Target, the (3R)-hydroxymyristoyl-[acyl carrier protein] dehydratase of Lactobacillaceae, or possibly one domain of it: MEVTDLIPQRFPLQLLDRIVAVQPGVSATAEKLVTINEWFFQSQTLTGRTMIRPVLLEILAQTGVVALLSMPEHHGNNVFFGGIRQADFKTDVRPGDRLEAMVTLTKLRRQIGTGHGVITCAGREVVSADLTFVMQA

Starting binder, an 84-residue minibinder: MRPGPAGLLRQSRDGSVSLIFSGWATLDRETLEPREPDDPDRVIDLADEGITELRVAPKDPDDTFAAVVRTDDDDAFLIWAQLD

The binder's strands lay against a largely nonpolar site, which included the target's helical residues Trp39, Phe40, Arg53, Pro54 and Glu58, its strand from Phe80 to Ile84, and its loop from Phe11 to Leu13. Each variant was made from the running best, initially the starting binder, and compared with it. All structures and binding effects reported here were computed, not measured.

## Variant 1: Trp80→Leu

Trp80, in the binder's fifth strand, rested against target Leu13 and Glu58. The Trp80→Leu mutation severely compromised predicted affinity for the target. No reliable bound arrangement emerged. Leucine is also hydrophobic, so the loss suggested a need for the indole ring's particular shape or reach.

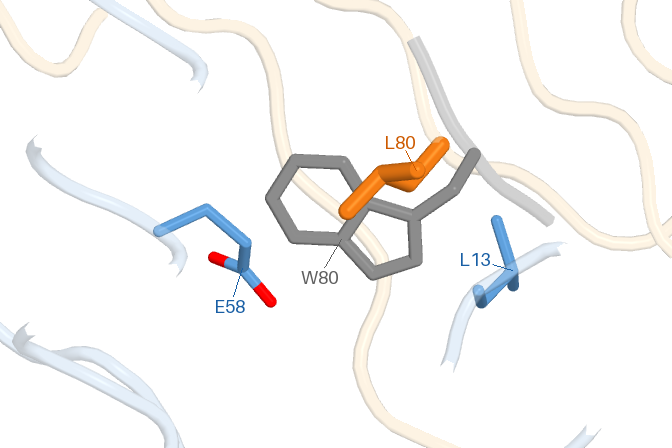
Trp80→Leu beside target Leu13 and Glu58, with the old side chain gray, the new one orange and target residues blue. Here and below, any dashes link polar atoms that lie close in one sampled model; the text goes by what most predictions agree on, which may be fewer bonds.

## Variant 2: Pro5→Gly/Leu78→Phe

Binder Pro5, in the first strand, grazed target Phe80, while Leu78, in the fifth, sat among target Trp39, Pro54, Val55 and Glu58. Of the two designs, the better predicted binder was the running best. The variant could not be placed with confidence. Phenylalanine may have crowded an enclosed position, or glycine may have loosened the first strand; the effects were not separated.

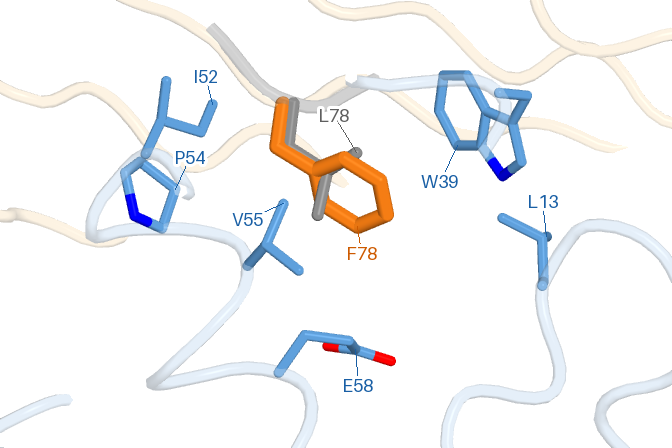
Leu78→Phe among target Leu13, Trp39, Ile52, Pro54, Val55 and Glu58.

## Variant 3: Leu9→Arg

Leu9, in the binder's first strand, contacted target Pro54 and Phe81. With arginine there, predicted binding was sharply down. The complex had no dependable geometry, plausibly because a long, charged side chain suited this nonpolar patch poorly.

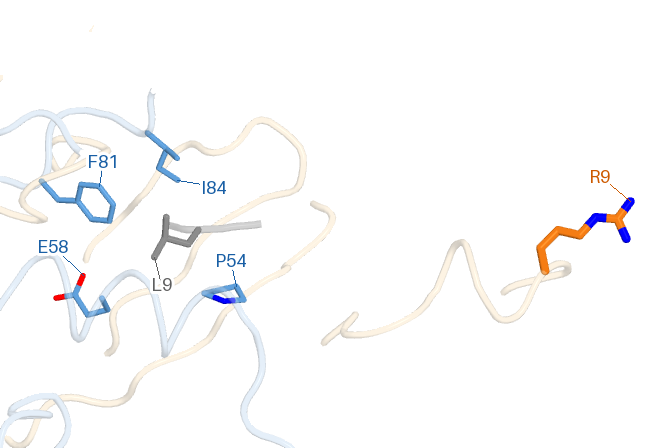
Leu9→Arg, laid onto the earlier design's pose, near target Pro54, Glu58, Phe81 and Ile84.

## Variant 4: Arg70→Glu/Ala76→Ser

Binder Arg70, in the fourth strand, and Ala76, in the fifth, brushed target Ile52, with Ala76 also just reaching Pro54. After these changes, the modelled complex formed about as readily, and the running best was kept. Ser76 settled against Ile52, whereas Glu70 made no lasting contact. Binder Glu53 lost its hydrogen bond to target Ser43, and binder Arg55 left target Gln42 and Ser43, suggesting that these polar contacts contributed little.

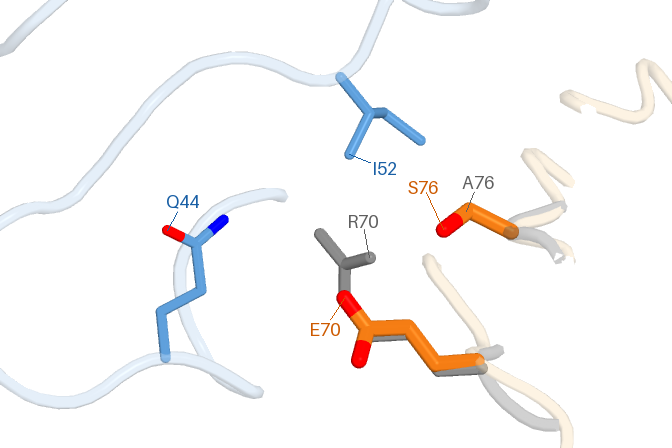
Arg70→Glu/Ala76→Ser near target Gln44 and Ile52.

## Variant 5: Leu19→Ile

Leu19, in the binder's second strand, lay over target Phe81, Gly82 and Ile84. The Leu19→Ile mutation essentially spared predicted affinity and was not adopted. Isoleucine kept those neighbours and added target Gly83. This glycine-rich stretch apparently accommodated either aliphatic shape.

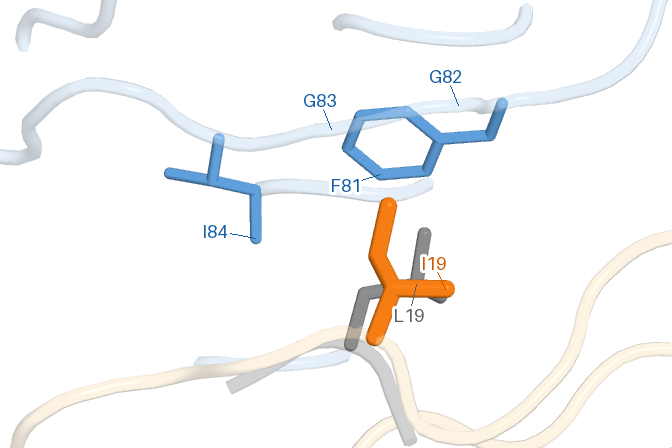
Leu19→Ile over target Phe81, Gly82, Gly83 and Ile84.

## Variant 6: Leu9→Phe

Binder Leu9, next to target Pro54 and Phe81, was replaced with an aromatic residue. The running best was by far the better predicted binder of the two. The variant's position on the target was uncertain. Since arginine had also failed, the space probably suited leucine's size and shape, and hydrophobicity alone was insufficient.

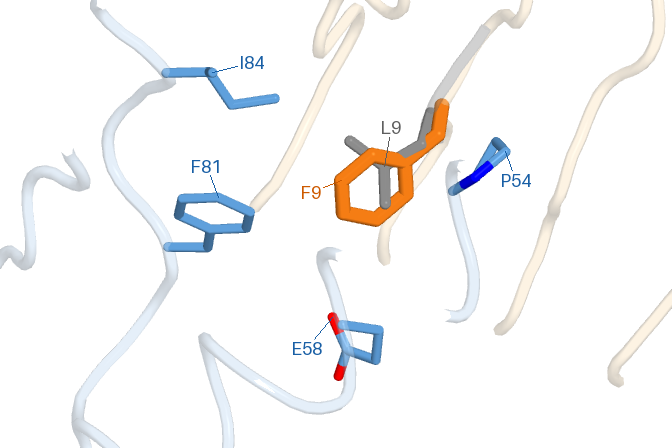
Leu9→Phe near target Pro54, Glu58, Phe81 and Ile84.

## Variant 7: Gln11→Thr/Glu53→Gln

Gln11, in the binder's first strand, touched target Arg53 and Pro54 and hydrogen-bonded to the Arg53 backbone. Binder loop residue Glu53 hydrogen-bonded to target Ser43. Predicted binding was roughly flat, so the running best stood.

Thr11 preserved the packing without the hydrogen bond, and Gln53 disengaged. Binder Gly15 also lost its bond to target Arg53, while binder Leu9 exchanged target Phe81 for Leu57 and binder Ala76 closed on target Pro54. Either the lost bonds mattered little or the repacking offset them.

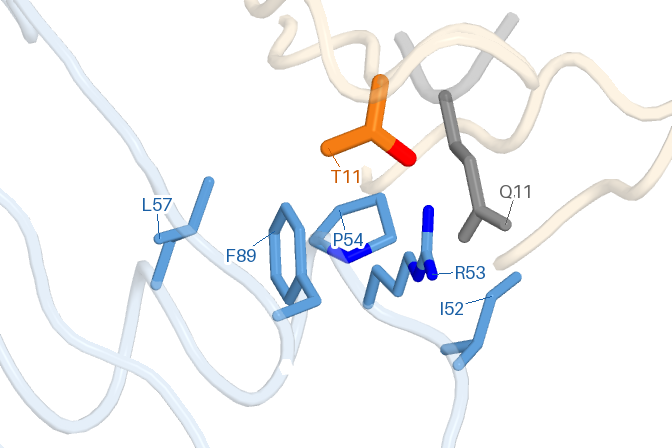
Gln11→Thr near target Ile52, Arg53, Pro54, Leu57 and Phe89.

## Variant 8: Asp60→Ser

Asp60, in a binder loop, made only glancing contact with target Phe11. Upon Asp60→Ser, the complex was predicted to form more readily, and this variant became the running best. Serine lay against Phe11 and hydrogen-bonded to its backbone, although binder Val17 left target Ile84 and binder Glu53 lost its bond to target Ser43. A small, neutral hydroxyl could probably approach this nonpolar loop more easily than a carboxylate, which is costly to strip of water.

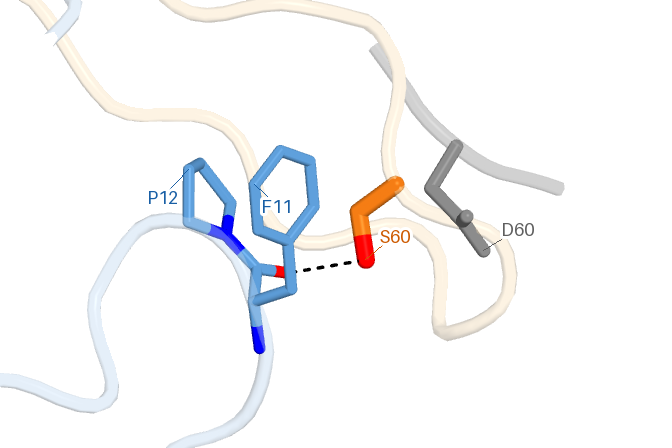
Asp60→Ser beside target Phe11 and Pro12.

## Variant 9: Trp80→Ser

Binder Trp80 still spanned target Leu13 and Glu58 in the new running best. The Trp80→Ser mutation compromised predicted affinity. Serine retained Leu13 but no longer reached Glu58, consistent with a need for the large ring. The contacts did not explain why serine cost less than leucine had in the starting binder.

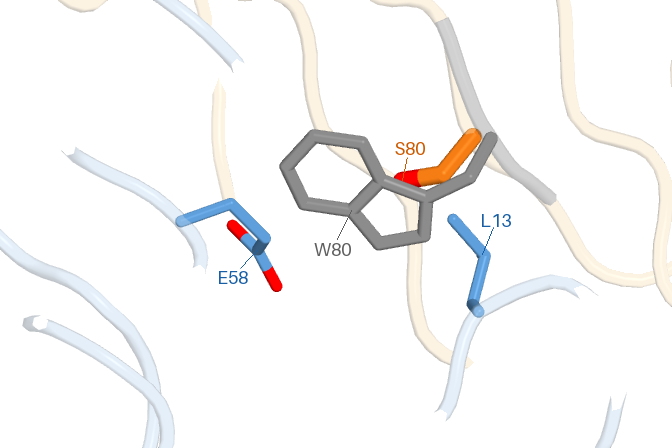
Trp80→Ser beside target Leu13 and Glu58.

## Variant 10: Trp80→Glu

The same binder tryptophan, against target Leu13 and Glu58, was exchanged for an acidic residue. Of the two designs, the running best was expected to bind much better. No trustworthy complex was obtained. Repulsion from target Glu58 may have compounded the loss of the ring, which had been costly with each replacement.

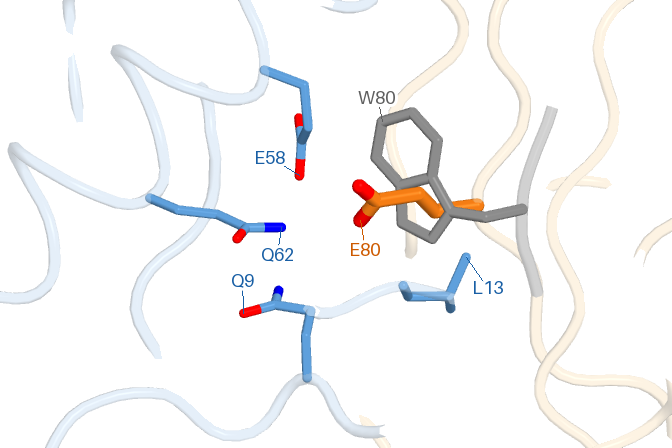
Trp80→Glu near target Gln9, Leu13, Glu58 and Gln62.

## Variant 11: Glu49→Tyr/Asp75→Glu

Neither binder Glu49, in a loop, nor Asp75, in the fifth strand, consistently touched the target. With these changes, computed binding was up, and the variant became the running best.

The new residues also stayed clear of the target. Elsewhere, binder Arg70 met target Gln44 and hydrogen-bonded to the Thr50 backbone, and binder Val17 regained target Ile84. Binder Arg55, Pro58 and Trp80 lost target Gln42, Trp39 and Glu58, respectively. The benefit was presumably indirect and could not be assigned to either change.

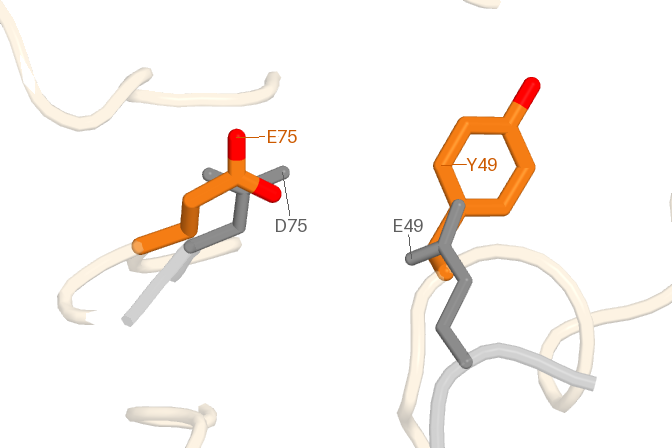
Glu49→Tyr/Asp75→Glu, with the old binder laid onto the new pose and no target residue close enough to draw.

## Variant 12: Pro3→Thr/Leu27→Ala/Ala47→Arg

Binder Pro3 (first strand), Leu27 (second strand) and Ala47 (a loop) all lacked persistent target contacts. After these changes, the modelled complex formed much more readily, and the variant was carried forward.

None of the replacements engaged the target. However, binder Pro5 now pressed on target Phe80, and binder Gln82 hydrogen-bonded to the target Pro8 backbone. Binder Ser60 gave up its bond to target Phe11 and gained contact with Pro12, while binder Pro58 and Val68 left target Phe11 and Trp39, respectively. The changes may have adjusted the binder's shape or seating, but their individual contributions were unresolved.

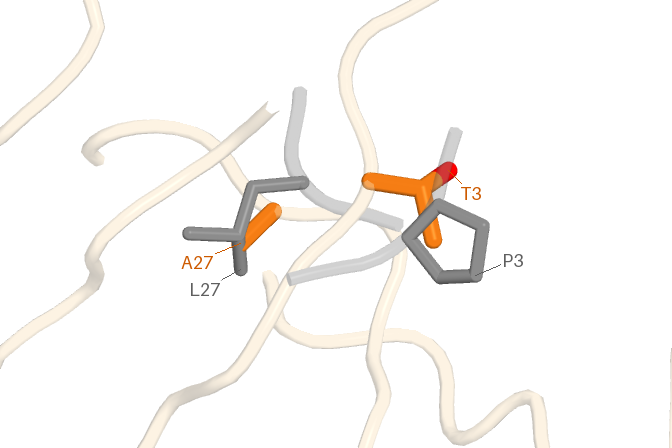
Pro3→Thr/Leu27→Ala, with no target residue close enough to draw.

## Variant 13: Leu19→Ile/Ala66→Asp

Binder Leu19 now covered target Phe81 and Gly82, and Ala66, in the fourth strand, faced target Trp39. The paired mutation greatly compromised predicted affinity. Ile19 contacted target Phe81, Gly83 and Ile84, but Asp66 made no stable contact. Binder Ala67 picked up Trp39, while binder Ala57 lost it, and both Ala57 and Ser60 left target Pro12. Because Leu19→Ile alone had been neutral in the starting binder, the likelier cause was a carboxylate placed against the indole of Trp39.

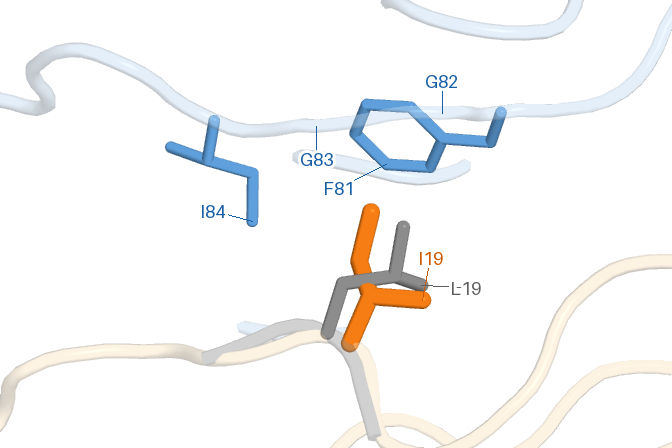
Leu19→Ile beside target Phe81, Gly82, Gly83 and Ile84.

## Variant 14: Glu36→Met/Ser60→Asn

In the binder's loops, Glu36 had no regular target partner and Ser60 leaned on target Pro12. The better predicted binder of the two was the running best. Met36 just reached target Gln136, and Asn60 hydrogen-bonded to the target Phe11 backbone in place of the Pro12 contact. Restoring that bond was therefore insufficient. Serine's smaller size may have suited the loop better, though an effect of methionine could not be excluded.

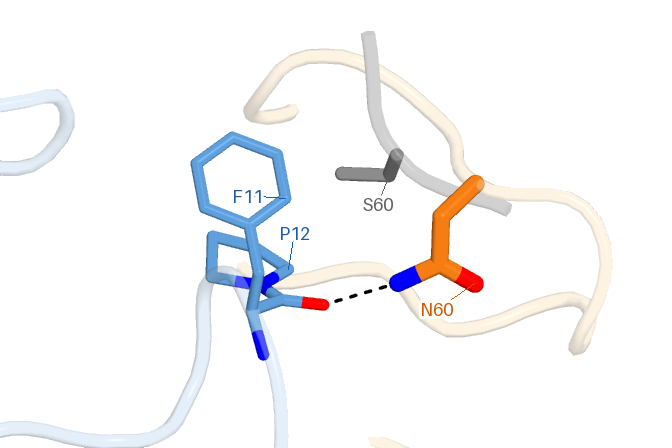
Ser60→Asn beside target Phe11 and Pro12.

## Variant 15: Val68→Ile

Val68, in the binder's fourth strand, nestled against target Phe40 and Ile52. With isoleucine there, predicted binding was far down. Ile68 kept those partners and added target Trp39, and binder Pro58 regained target Phe11. However, binder Pro5 and Ser60 lost target Phe80 and Pro12, respectively. The extra carbon may have acted as a wedge, shifting the binder across the site.

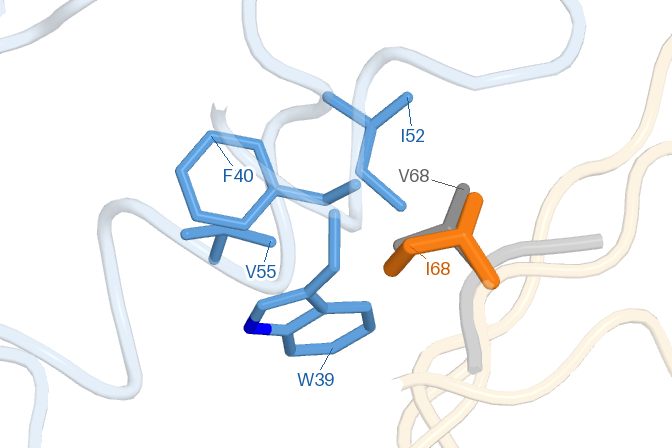
Val68→Ile among target Trp39, Phe40, Ile52 and Val55.

## Variant 16: Ala76→Ile

Binder Ala76 by now sat firmly against target Ile52. Upon Ala76→Ile, the complex was predicted to form much less readily. Isoleucine still touched Ile52, but binder Ser60, Val68 and Leu78 lost target Pro12, Phe40 and Glu58, respectively. New contacts from binder Pro58 to target Phe11 and Trp39, and a renewed Ser60 bond to the Phe11 backbone, did not compensate. Given the tolerance of serine in variant 4, position 76 probably had room only for a small residue.

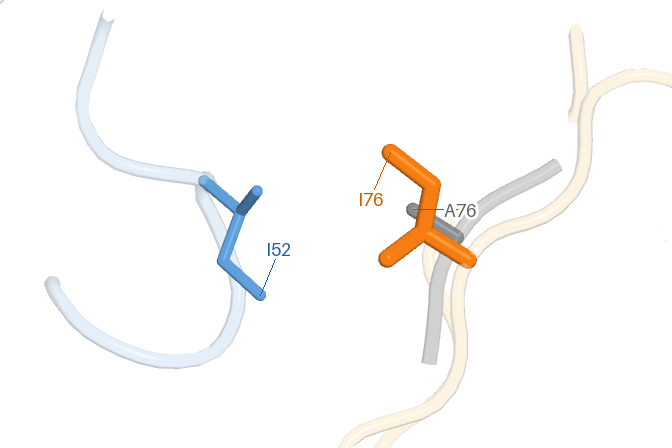
Ala76→Ile against target Ile52.

## Variant 17: Gly15→Leu/Glu36→Val/Val68→Ala

The backbone of binder Gly15, in the second strand, hydrogen-bonded to target Arg53. Binder Glu36 lay off the interface, and Val68 contacted target Phe40 and Ile52. The combined mutation severely compromised predicted affinity. No convincing binding mode remained. Leucine may have strained a backbone shape suited to glycine, and alanine may have underfilled a space that isoleucine had overfilled, but no single change could be blamed.

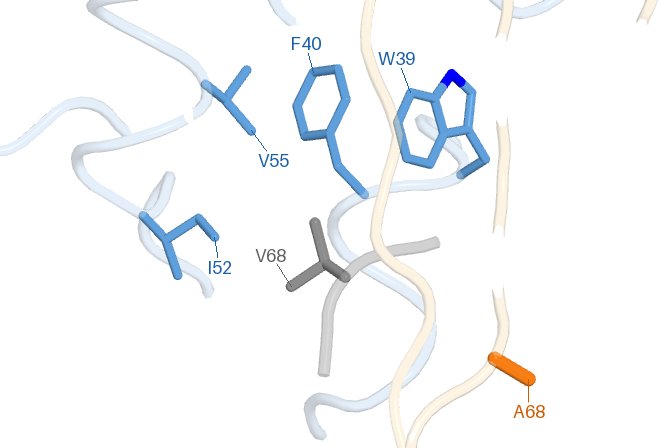
Val68→Ala, laid onto the earlier design's pose, among target Trp39, Phe40, Ile52 and Val55.

## Variant 18: Gln11→Arg/Ala66→Asn/Phe77→Asp

Binder Gln11 hydrogen-bonded to the target Arg53 backbone and touched Pro54. Binder Ala66 faced target Trp39, and Phe77, in the fifth strand, skimmed target Ile52. Of the two designs, the running best was the far better predicted binder. The variant could not be reliably positioned. Arg11 may have been repelled by target Arg53, Asn66 may have suited Trp39 as poorly as aspartate apparently had, and Asp77 may have destabilized its strand; these possibilities were not distinguished.

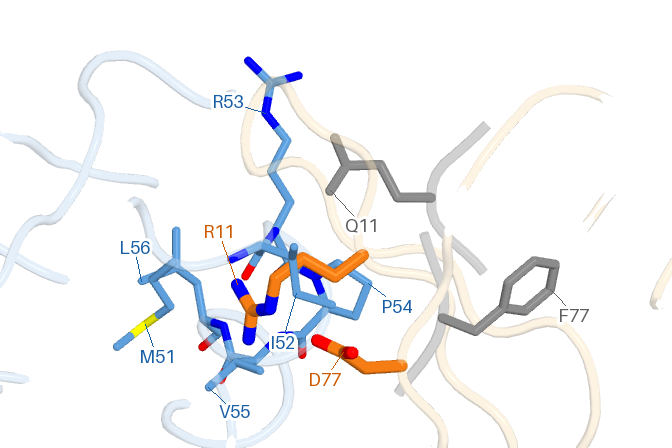
Gln11→Arg/Phe77→Asp, laid onto the earlier design's pose, near target residues Met51 to Leu56.

## Final design and target preferences

The best design overall was variant 12, which carried Pro3→Thr/Leu27→Ala/Ala47→Arg/Glu49→Tyr/Asp60→Ser/Asp75→Glu. It was predicted to bind far better than the starting binder, with a confidently modelled interface.

Final binder: MRTGPAGLLRQSRDGSVSLIFSGWATADRETLEPREPDDPDRVIDLRDYGITELRVAPKSPDDTFAAVVRTDDDEAFLIWAQLD

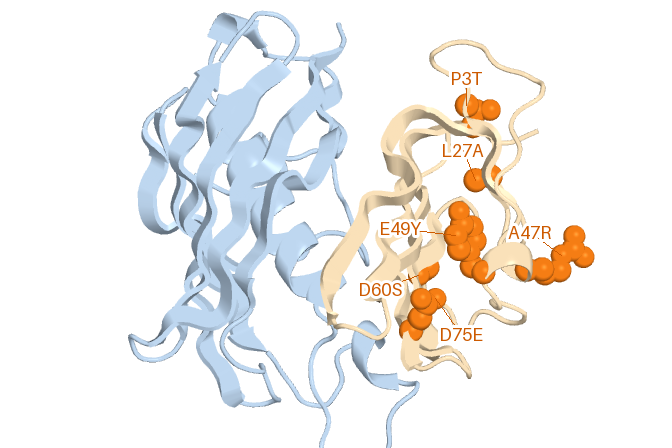
The whole final complex, with the target pale blue, the binder pale orange and the side chains that differ from the start as orange spheres.

The predictions favored closely sized nonpolar side chains at the centre of the interface: binder Leu9 against target Pro54 and Phe81, Val68 against target Phe40 and Ile52, and Trp80 against target Leu13. Binder position 76 favored a small residue beside target Ile52, and position 19 accepted leucine or isoleucine over the target strand around Phe81. Evidence from combined changes also supported binder Ala66 and Leu78 next to target Trp39. Binder Val17, lying among target Arg53, Pro54, Leu57, Ile84 and Phe89, and Ser22, bonded to the target Phe81 backbone, were never varied.

At the edge, the predictions favored small, neutral serine at binder position 60, beside target Phe11 and Pro12, and the remaining gains came from grouped changes outside the interface. They disfavored extra bulk at binder positions 9, 68 and 76, replacement of Trp80, and charge at positions 9, 80 and probably 66. An added contact or hydrogen bond did not in itself improve predicted binding when the surrounding fit was disturbed.